# Nanobody substitutions against methylenetetrahydrofolate reductase

The target is methylenetetrahydrofolate reductase, an enzyme of folate metabolism, from a bacterium of the PVC group. The sequence may cover only one domain.

Target sequence: MKRKQENGADFAVTQLFFDNAVYHDFVAQARAAGVTIPLLPGIMPLSSARQIERFVALSGCSIPDTLRQAAAAEDVEEAGFRFALEQCRDLLARGAPGIHLYTLNQSSLSGRILAALRAENPGL

The site consists of a largely nonpolar helix face and the loops beside it. The binder is a nanobody of 123 residues.

Starting design: QVQLVESGGGLVQAGGSLRLSCAASGATISDFFMTWFRQAPGKEREFVAAVSAKGLLTTYLPSVKGRFTISRDNAKNTVYLQMSSLKPEDTAVYYCGGLDGAGGNLSTDNIYWGQGTQVTVSS

The two are predicted to dock like this:
């Protein structure tokens, strides 16, 4: 039974977001409201312009310029990988207790992200 | 001054559904961070679900994820907890909580709690 933070039996995962400030604000408010269990950020790696455009349209808010740049890139799949990887790197650097990756038939992309993060964070 | 009043609890058979409501008065809660906690007899209060002011983020206790849904209707100044596939271990008093997070102020003086509503799930 090995997921980051499963050794306490209880942790929660957030719905996905693209602006890390949204996650940090949510965690601060949850803590003040008495939520003490770990809150793992939920990250959706996106690999095509259509996916990115769809989630940008659905979110209607807080869309980083880097996500917009990824949608316009020559190699959108690689730009999407880099966006999600940097999002995860920033979250871990700022104290997130772990990362939850949502997959939508994107197992190779998630695997690439996990491999990179594990190389940088032994024990992840 | 700010009051949160839960309703919709009751007795239900395992596998059943209930919808809890948390109606607010004395303040508009559209900018509040809203939560549900529960407490079974002899146990500490346990986090169940939370939703941000804009409804952009939610999170759930792992044992209820996929079965419970938190939502808000700001026009009615109300927060809901839709509970499905209920189990006997979900039996508890359910409390609605609200944090007035305007301006990033996280003082405990800005935290409000309701009186709770009983949910009983029979096997």
């Amino acid at each position: 039974m090995k997921r980051k933070q499963e050794n306490g039996a209880d942790f929660a995962v957030t719905q996905l977001f693209f602006d890390n400030a949204v996650y940090h604000d949510f965690v601060a408010q949850a803590r003040a409201a008495g939520v003490t269990i770990p809150l793992l950020p939920g990250i959706m790696p996106l690999s095509s312009a259509r996916q990115i455009e769809r989630f940008v349209a659905l979110s209607g808010c807080s869309i980083p310029d880097t996500l917009r740049q990824a949608a316009a890139a020559e190699d959108v799949e690689e730009a999407g990988f880099r966006f999600a990887l940097e999002q995860c790197r920033d979250l871990l650097a700022r104290g997130a207790p772990g990362i939850h990756l949502y997959t939508l038939n994107q197992s190779s992309l998630s695997g690439r992200i996990l491999a990179a993060l594990r190389a940088e964070n032994p024990g992840l | 001054q700010v009051q949160l009043v839960e309703s919709g609890g009751g007795l239900v058979q395992a596998g059943g559904s209930l919808r809890l409501s948390c109606a607010a008065s004395g303040a508009t809660i559209s900018d509040f961070f809203m939560t549900w906690f529960r407490q079974a007899p002899g146990k500490e209060r346990e986090f169940v679900a939370a939703v941000s002011a804009k409804g952009l983020l939610t999170t759930y206790l792992p044992s209820v994820k996929g079965r419970f849904t938190i939502s808000r209707d700001n026009a009615k100044n109300t927060v809901y907890l839709q509970m499905s596939s209920l189990k006997p271990e979900d039996t508890a008093v359910y409390y609605c909580g609200g944090l007035d997070g305007a301006g990033g102020n996280l003082s405990t003086d800005n935290i409000y709690w309701g009186q709770g509503t009983q949910v009983t799930v029979s096997s």

All structures and outcomes here are computed predictions, and none has been measured. Numbering runs sequentially along each chain rather than following an antibody scheme. Substitutions are always in the binder, and each variant is built from and compared with the best design so far.

## CDR1 and CDR2 around the target helix

The first variant combines A50F and T58V in CDR2. Binder A50 grazes target F26, while T58 hydrogen-bonds to target Q15, including a bond between their backbones. The variant scores far below the starting design, with no reliably placed complex. Phenylalanine may crowd the helix and valine lacks threonine's hydroxyl, but the effects cannot be separated.

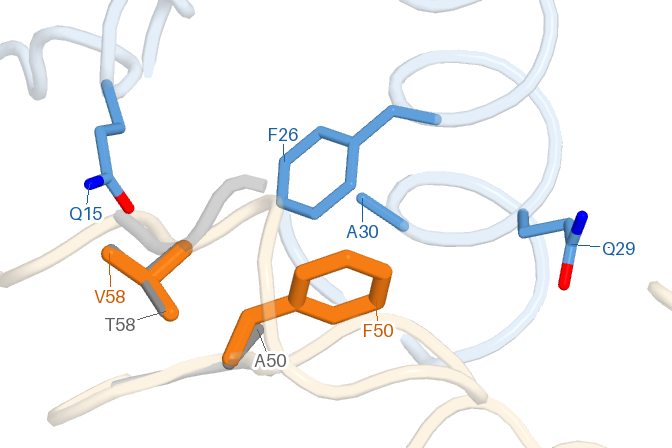
A50F and T58V are overlaid on the earlier pose near target Q15, F26, Q29 and A30, with old side chains gray, new ones orange and target residues blue. Dashes in these pictures mark polar contacts in a single prediction; the text goes by what most predictions agree on, which may be fewer bonds.

F33W in CDR1 is paired with T58S. Binder F33 lies against target F26, Q29, A30 and A33, and T58 bonds to target Q15. The result is a large predicted loss, and the binding mode is uncertain. Serine keeps a hydroxyl, so tryptophan's bulk is a plausible cause, though it is not tested alone.

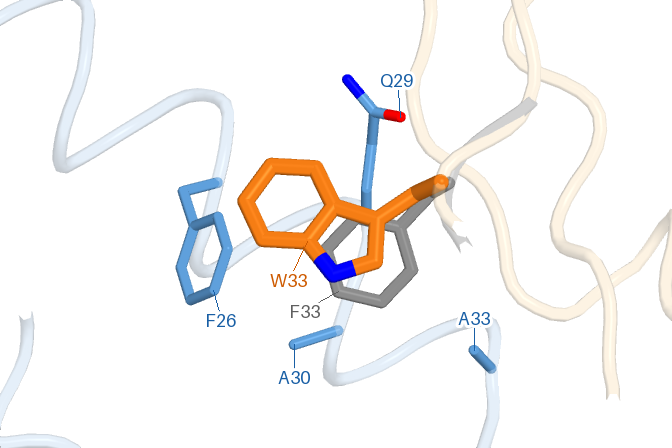
F33W is overlaid on the earlier pose beside target F26, Q29, A30 and A33.

F33P and L57F alter the same helix contact and a CDR2 leucine that sits against target Q15, F17, V22 and F26. Together they are predicted to impair binding severely. No dependable pose emerges. Proline removes the aromatic surface, and a rigid ring may fit poorly in the leucine's place.

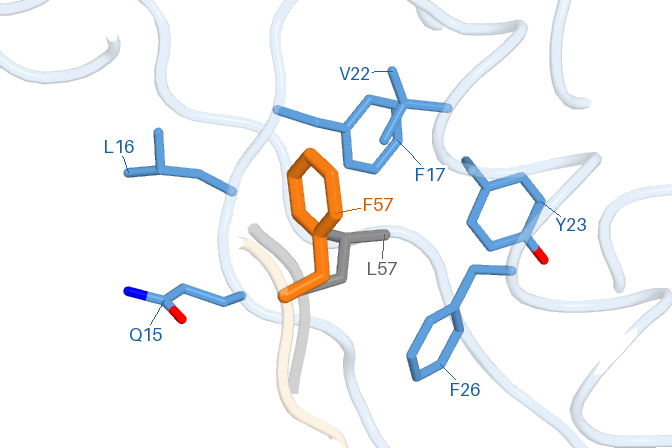
L57F is overlaid on the earlier pose among target Q15, F17, V22 and F26.

A50E changes only the alanine at the edge of target F26. This variant is expected to be a much weaker binder and has no settled placement. Glutamate probably forces both extra volume and a charge against a nonpolar surface.

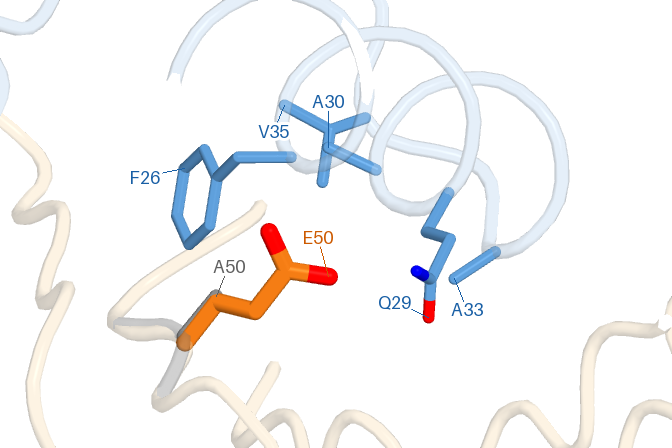
A50E is overlaid on the earlier pose near target F26, A30, A33 and V35.

L56T replaces a CDR2 leucine in light contact with target Q15, S59 and C61. It ranks far worse, and its orientation on the target is unresolved. Such light contacts hardly explain a loss this large, although the position may prefer a nonpolar side chain.

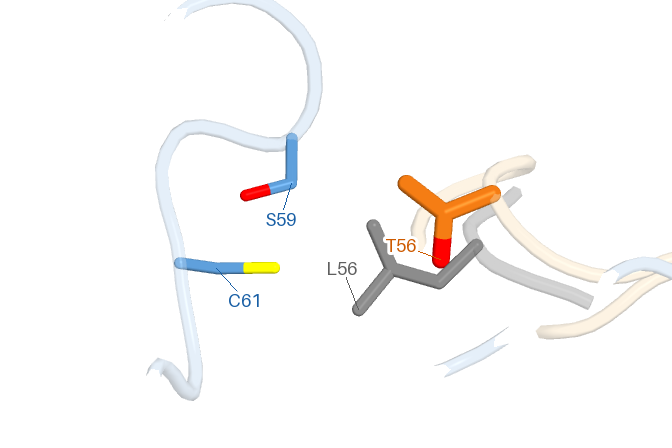
L56T is overlaid on the earlier pose next to target S59 and C61.

L57Y puts tyrosine where leucine meets target Q15, F17, V22 and F26. The predicted loss is again large, with no trustworthy complex. A stiff ring tipped with a hydroxyl may not fit this mostly hydrophobic pocket.

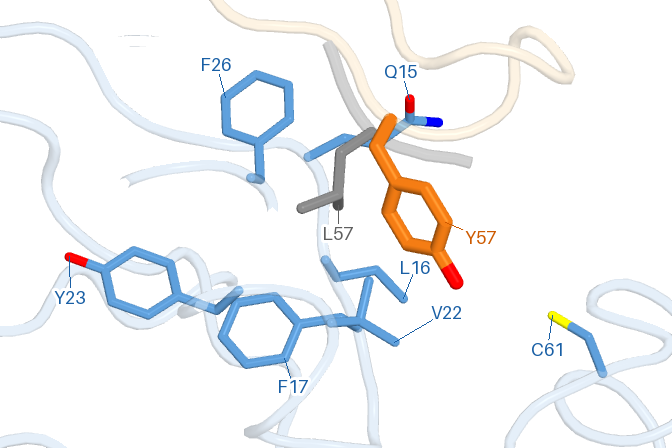
L57Y is overlaid on the earlier pose among target Q15, F17, V22, Y23 and F26.

## CDR3 and the central contacts

T108P changes a CDR3 threonine that makes no lasting contact with the target. The substitution is predicted to improve binding, and this variant becomes the best design so far. Proline makes no lasting contact either. Because it restricts backbone rotation, it may steady the loop whose L99 and L106 reach the target helix.

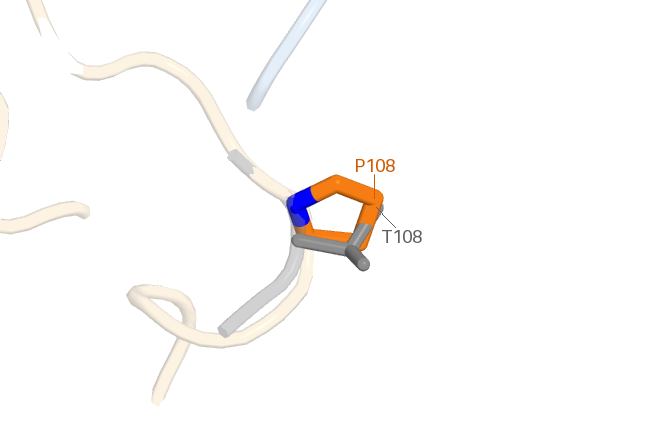
T108P is shown with no target residue close enough to draw.

F33Y and T59P are added to the P108 design. Binder F33 covers the helix from target F26 to A33, while T59 touches target F26 and hydrogen-bonds to the backbone of target V13. The variant scores far below its parent and cannot be positioned reliably. Proline cannot donate a hydrogen bond, and tyrosine may bury a hydroxyl, so either could be responsible.

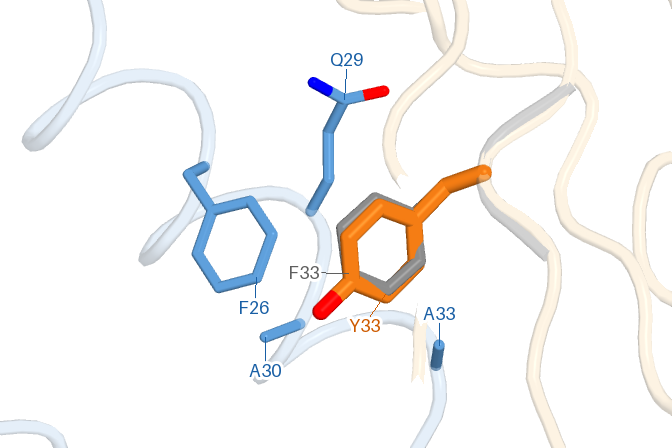
F33Y is overlaid on the earlier pose beside target F26, Q29, A30 and A33.

F33N and T59Y replace the same two residues, with their helix contacts and bond to target V13. The pair is expected to give a much weaker binder, again without a clear pose. Asparagine offers little nonpolar surface, and tyrosine probably cannot reproduce threonine's short reach to the target backbone.

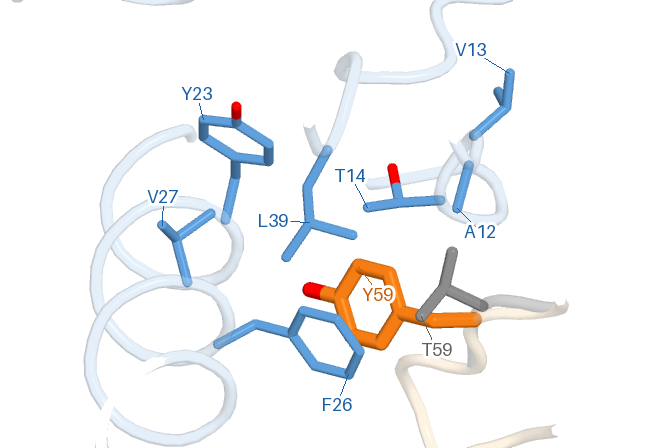
T59Y is overlaid on the earlier pose near target V13, T14, Y23 and F26.

L57M comes with I111V in CDR3. In the best design so far, binder L57 contacts target T14, Q15, F17 and F26, and I111 brushes target A32 and A33. The variant ranks better, and both substitutions are carried forward. M57 keeps the leucine's contacts and also reaches target V22, V111 brushes the same alanines, and framework F37 picks up contact with target V35. Methionine's flexible chain plausibly fills the pocket more fully, but the gain belongs to the pair.

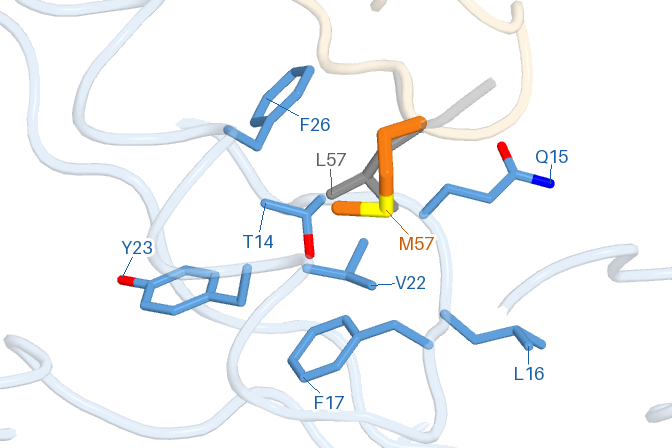
L57M is shown among target T14, Q15, F17, V22 and F26.

## The CDR2 turn and the CDR3 loop

A53P and L56V both fall in CDR2. Binder A53 has no persistent target contact, whereas L56 now rests against target G60 and C61. A large predicted loss follows, and the complex is poorly defined. A distorted turn or the shorter side chain at 56 could account for it.

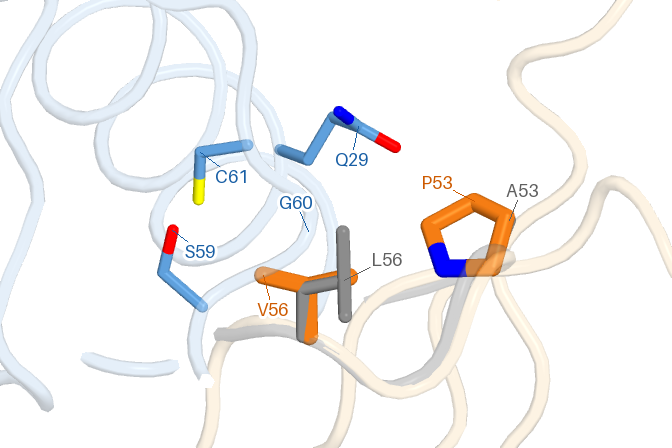
A53P and L56V are overlaid on the earlier pose near target Q29, S59, G60 and C61.

A53P alone changes only the alanine that stays clear of the target. It too ranks far worse, with no credible pose, so it could explain the preceding result by itself. Proline here probably imposes a backbone shape that misplaces the contacting residues of CDR2.

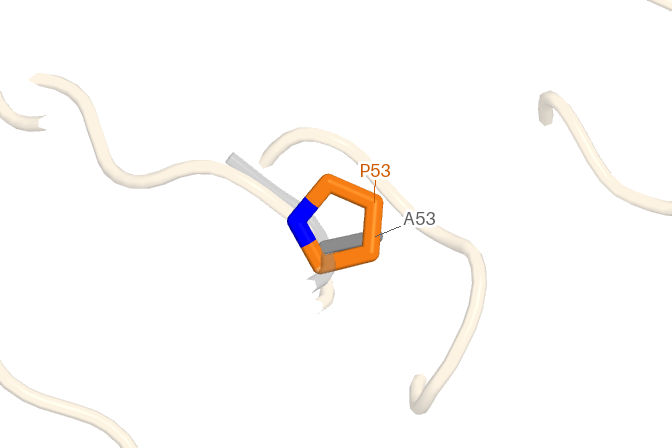
A53P is overlaid on the earlier pose, with no target residue close enough to draw.

P108G exchanges the CDR3 proline, which has no stable target contact, for glycine. The variant scores far below the best design so far. Glycine also forms no stable contact, which leaves loop mechanics as the likely reason: the most flexible residue has replaced the most constrained.

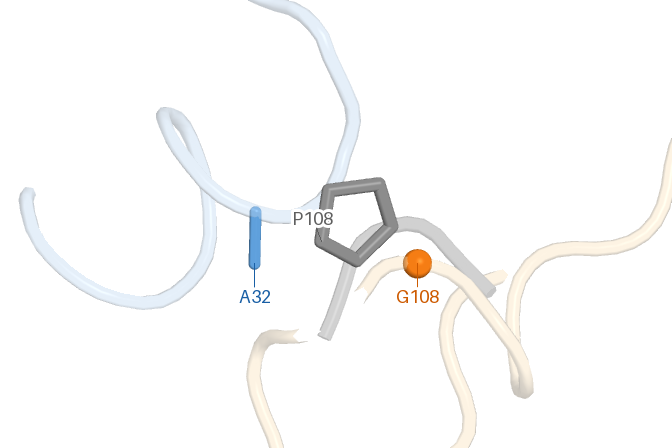
P108G is shown near target A32.

## The helix face and the neighbouring loops

F33M replaces the ring that lies against target F26, Q29, A30 and A33. It is predicted to impair binding greatly, and the nanobody has no well-defined position. Methionine is also nonpolar, so this single change suggests that the helix face needs phenylalanine's flat shape as well as its hydrophobicity.

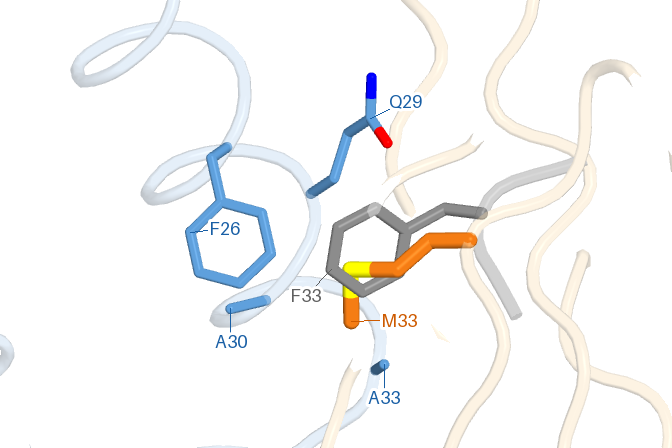
F33M is shown beside target F26, Q29, A30 and A33.

M57L is combined with P108S. Binder M57 contacts target T14, Q15, F17, V22 and F26, while P108 stands apart from the target. The variant is expected to be a far weaker binder. The pose shifts, L57 retains only target Q15, F17 and F26, and S108 lightly touches target A32. A less filled pocket and a looser CDR3 may both contribute.

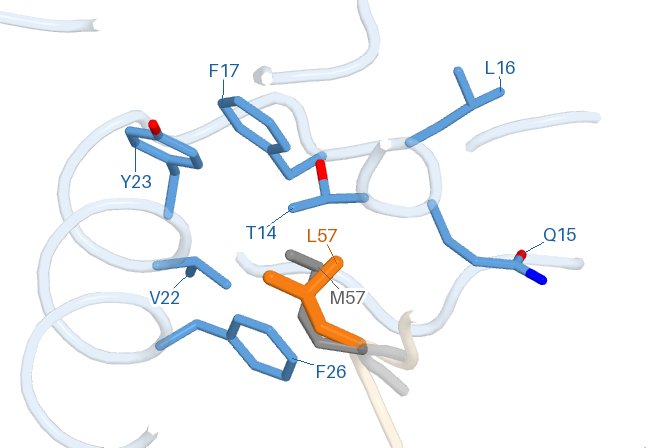
M57L is shown among target T14, Q15, F17, V22 and F26.

I29L in CDR1 accompanies L56V. Binder I29 makes no sustained target contact, and L56 lies against target G60 and C61. Predicted binding is essentially unchanged, and neither substitution is kept. L29 stays off the target, and V56 preserves the leucine's contacts. Valine is nearly threonine's shape, so the earlier loss with L56T may reflect polarity, although the surrounding sequence differs.

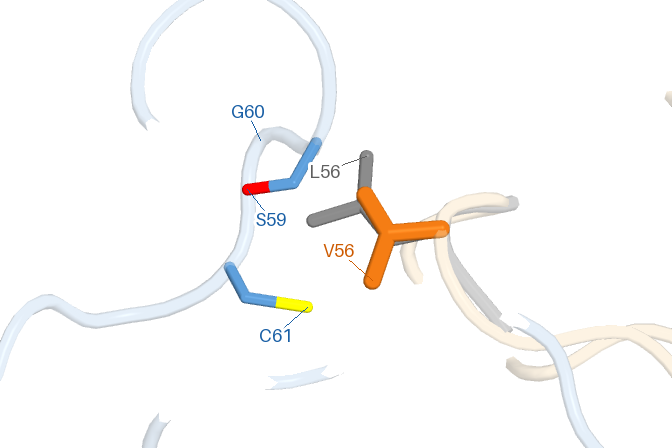
L56V is shown next to target S59, G60 and C61.

F33L and L56E change the ring on the target helix and the leucine against target G60 and C61. The variant ranks far worse and yields no convincing complex. Losing the flat ring and charging a nonpolar contact are both plausible causes.

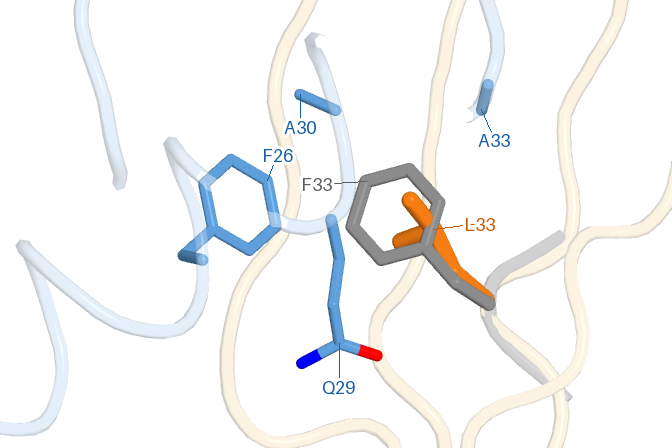
F33L is overlaid on the earlier pose beside target F26, Q29, A30 and A33.

L56V is paired with N110D in CDR3. Binder L56 contacts target G60 and C61, and N110 has no regular partner on the target. The outcome is a predicted loss. V56 now only skims target Q15 and S59, D110 stays off the target, and M57 loses target V22. Since L56V is tolerated alongside I29L, the added charge may act indirectly, but N110D is not tested alone.

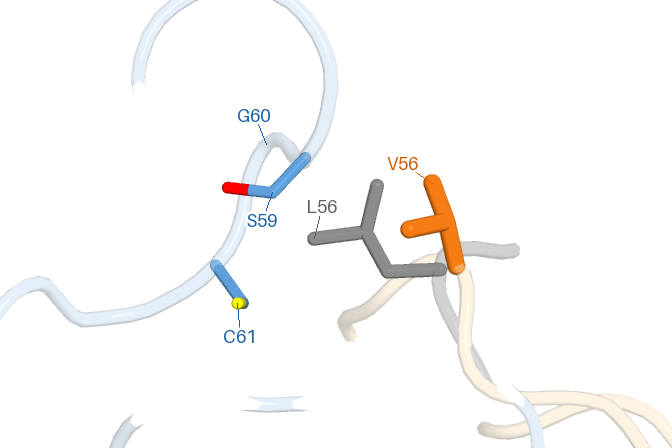
L56V is shown near target S59, G60 and C61.

## The whole interface

The best design overall carries L57M, T108P and I111V. It ranks far better than the starting design, and its predicted interface is moderately confident.

Final design: QVQLVESGGGLVQAGGSLRLSCAASGATISDFFMTWFRQAPGKEREFVAAVSAKGLMTTYLPSVKGRFTISRDNAKNTVYLQMSSLKPEDTAVYYCGGLDGAGGNLSPDNVYWGQGTQVTVSS

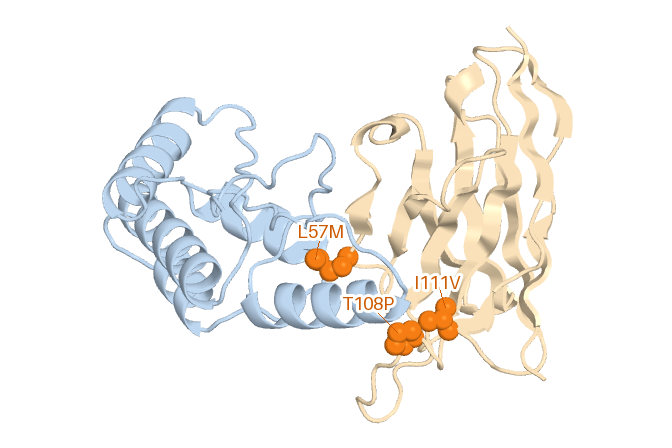
The final complex is shown with the target pale blue, the binder pale orange and side chains that differ from the start as orange spheres.

The predictions favor a closely fitted nonpolar surface around target F26. Binder position 33 prefers phenylalanine against the helix, position 57 suits a flexible hydrophobic chain such as methionine reaching target F17 and V22, and position 56 suits leucine, or possibly valine, against target G60 and C61. Binder T58 and T59 supply hydrogen bonds to target Q15 and V13 and appear worth keeping, though neither is varied alone.

The surrounding contacts are untested. Framework F37, F47 and P62 cover target G34, V35, I37 and F11, while S52 touches target F26, and CDR3 L99 and L106 meet the helix at target A28, Q29 and A32. Away from direct contact, the predictions favor proline at binder position 108, probably for its stiffness.

They disfavor replacing binder F33, placing aromatic rings at 57, adding bulk or charge at 50, and putting polar side chains at 56, proline at 53 or glycine at 108.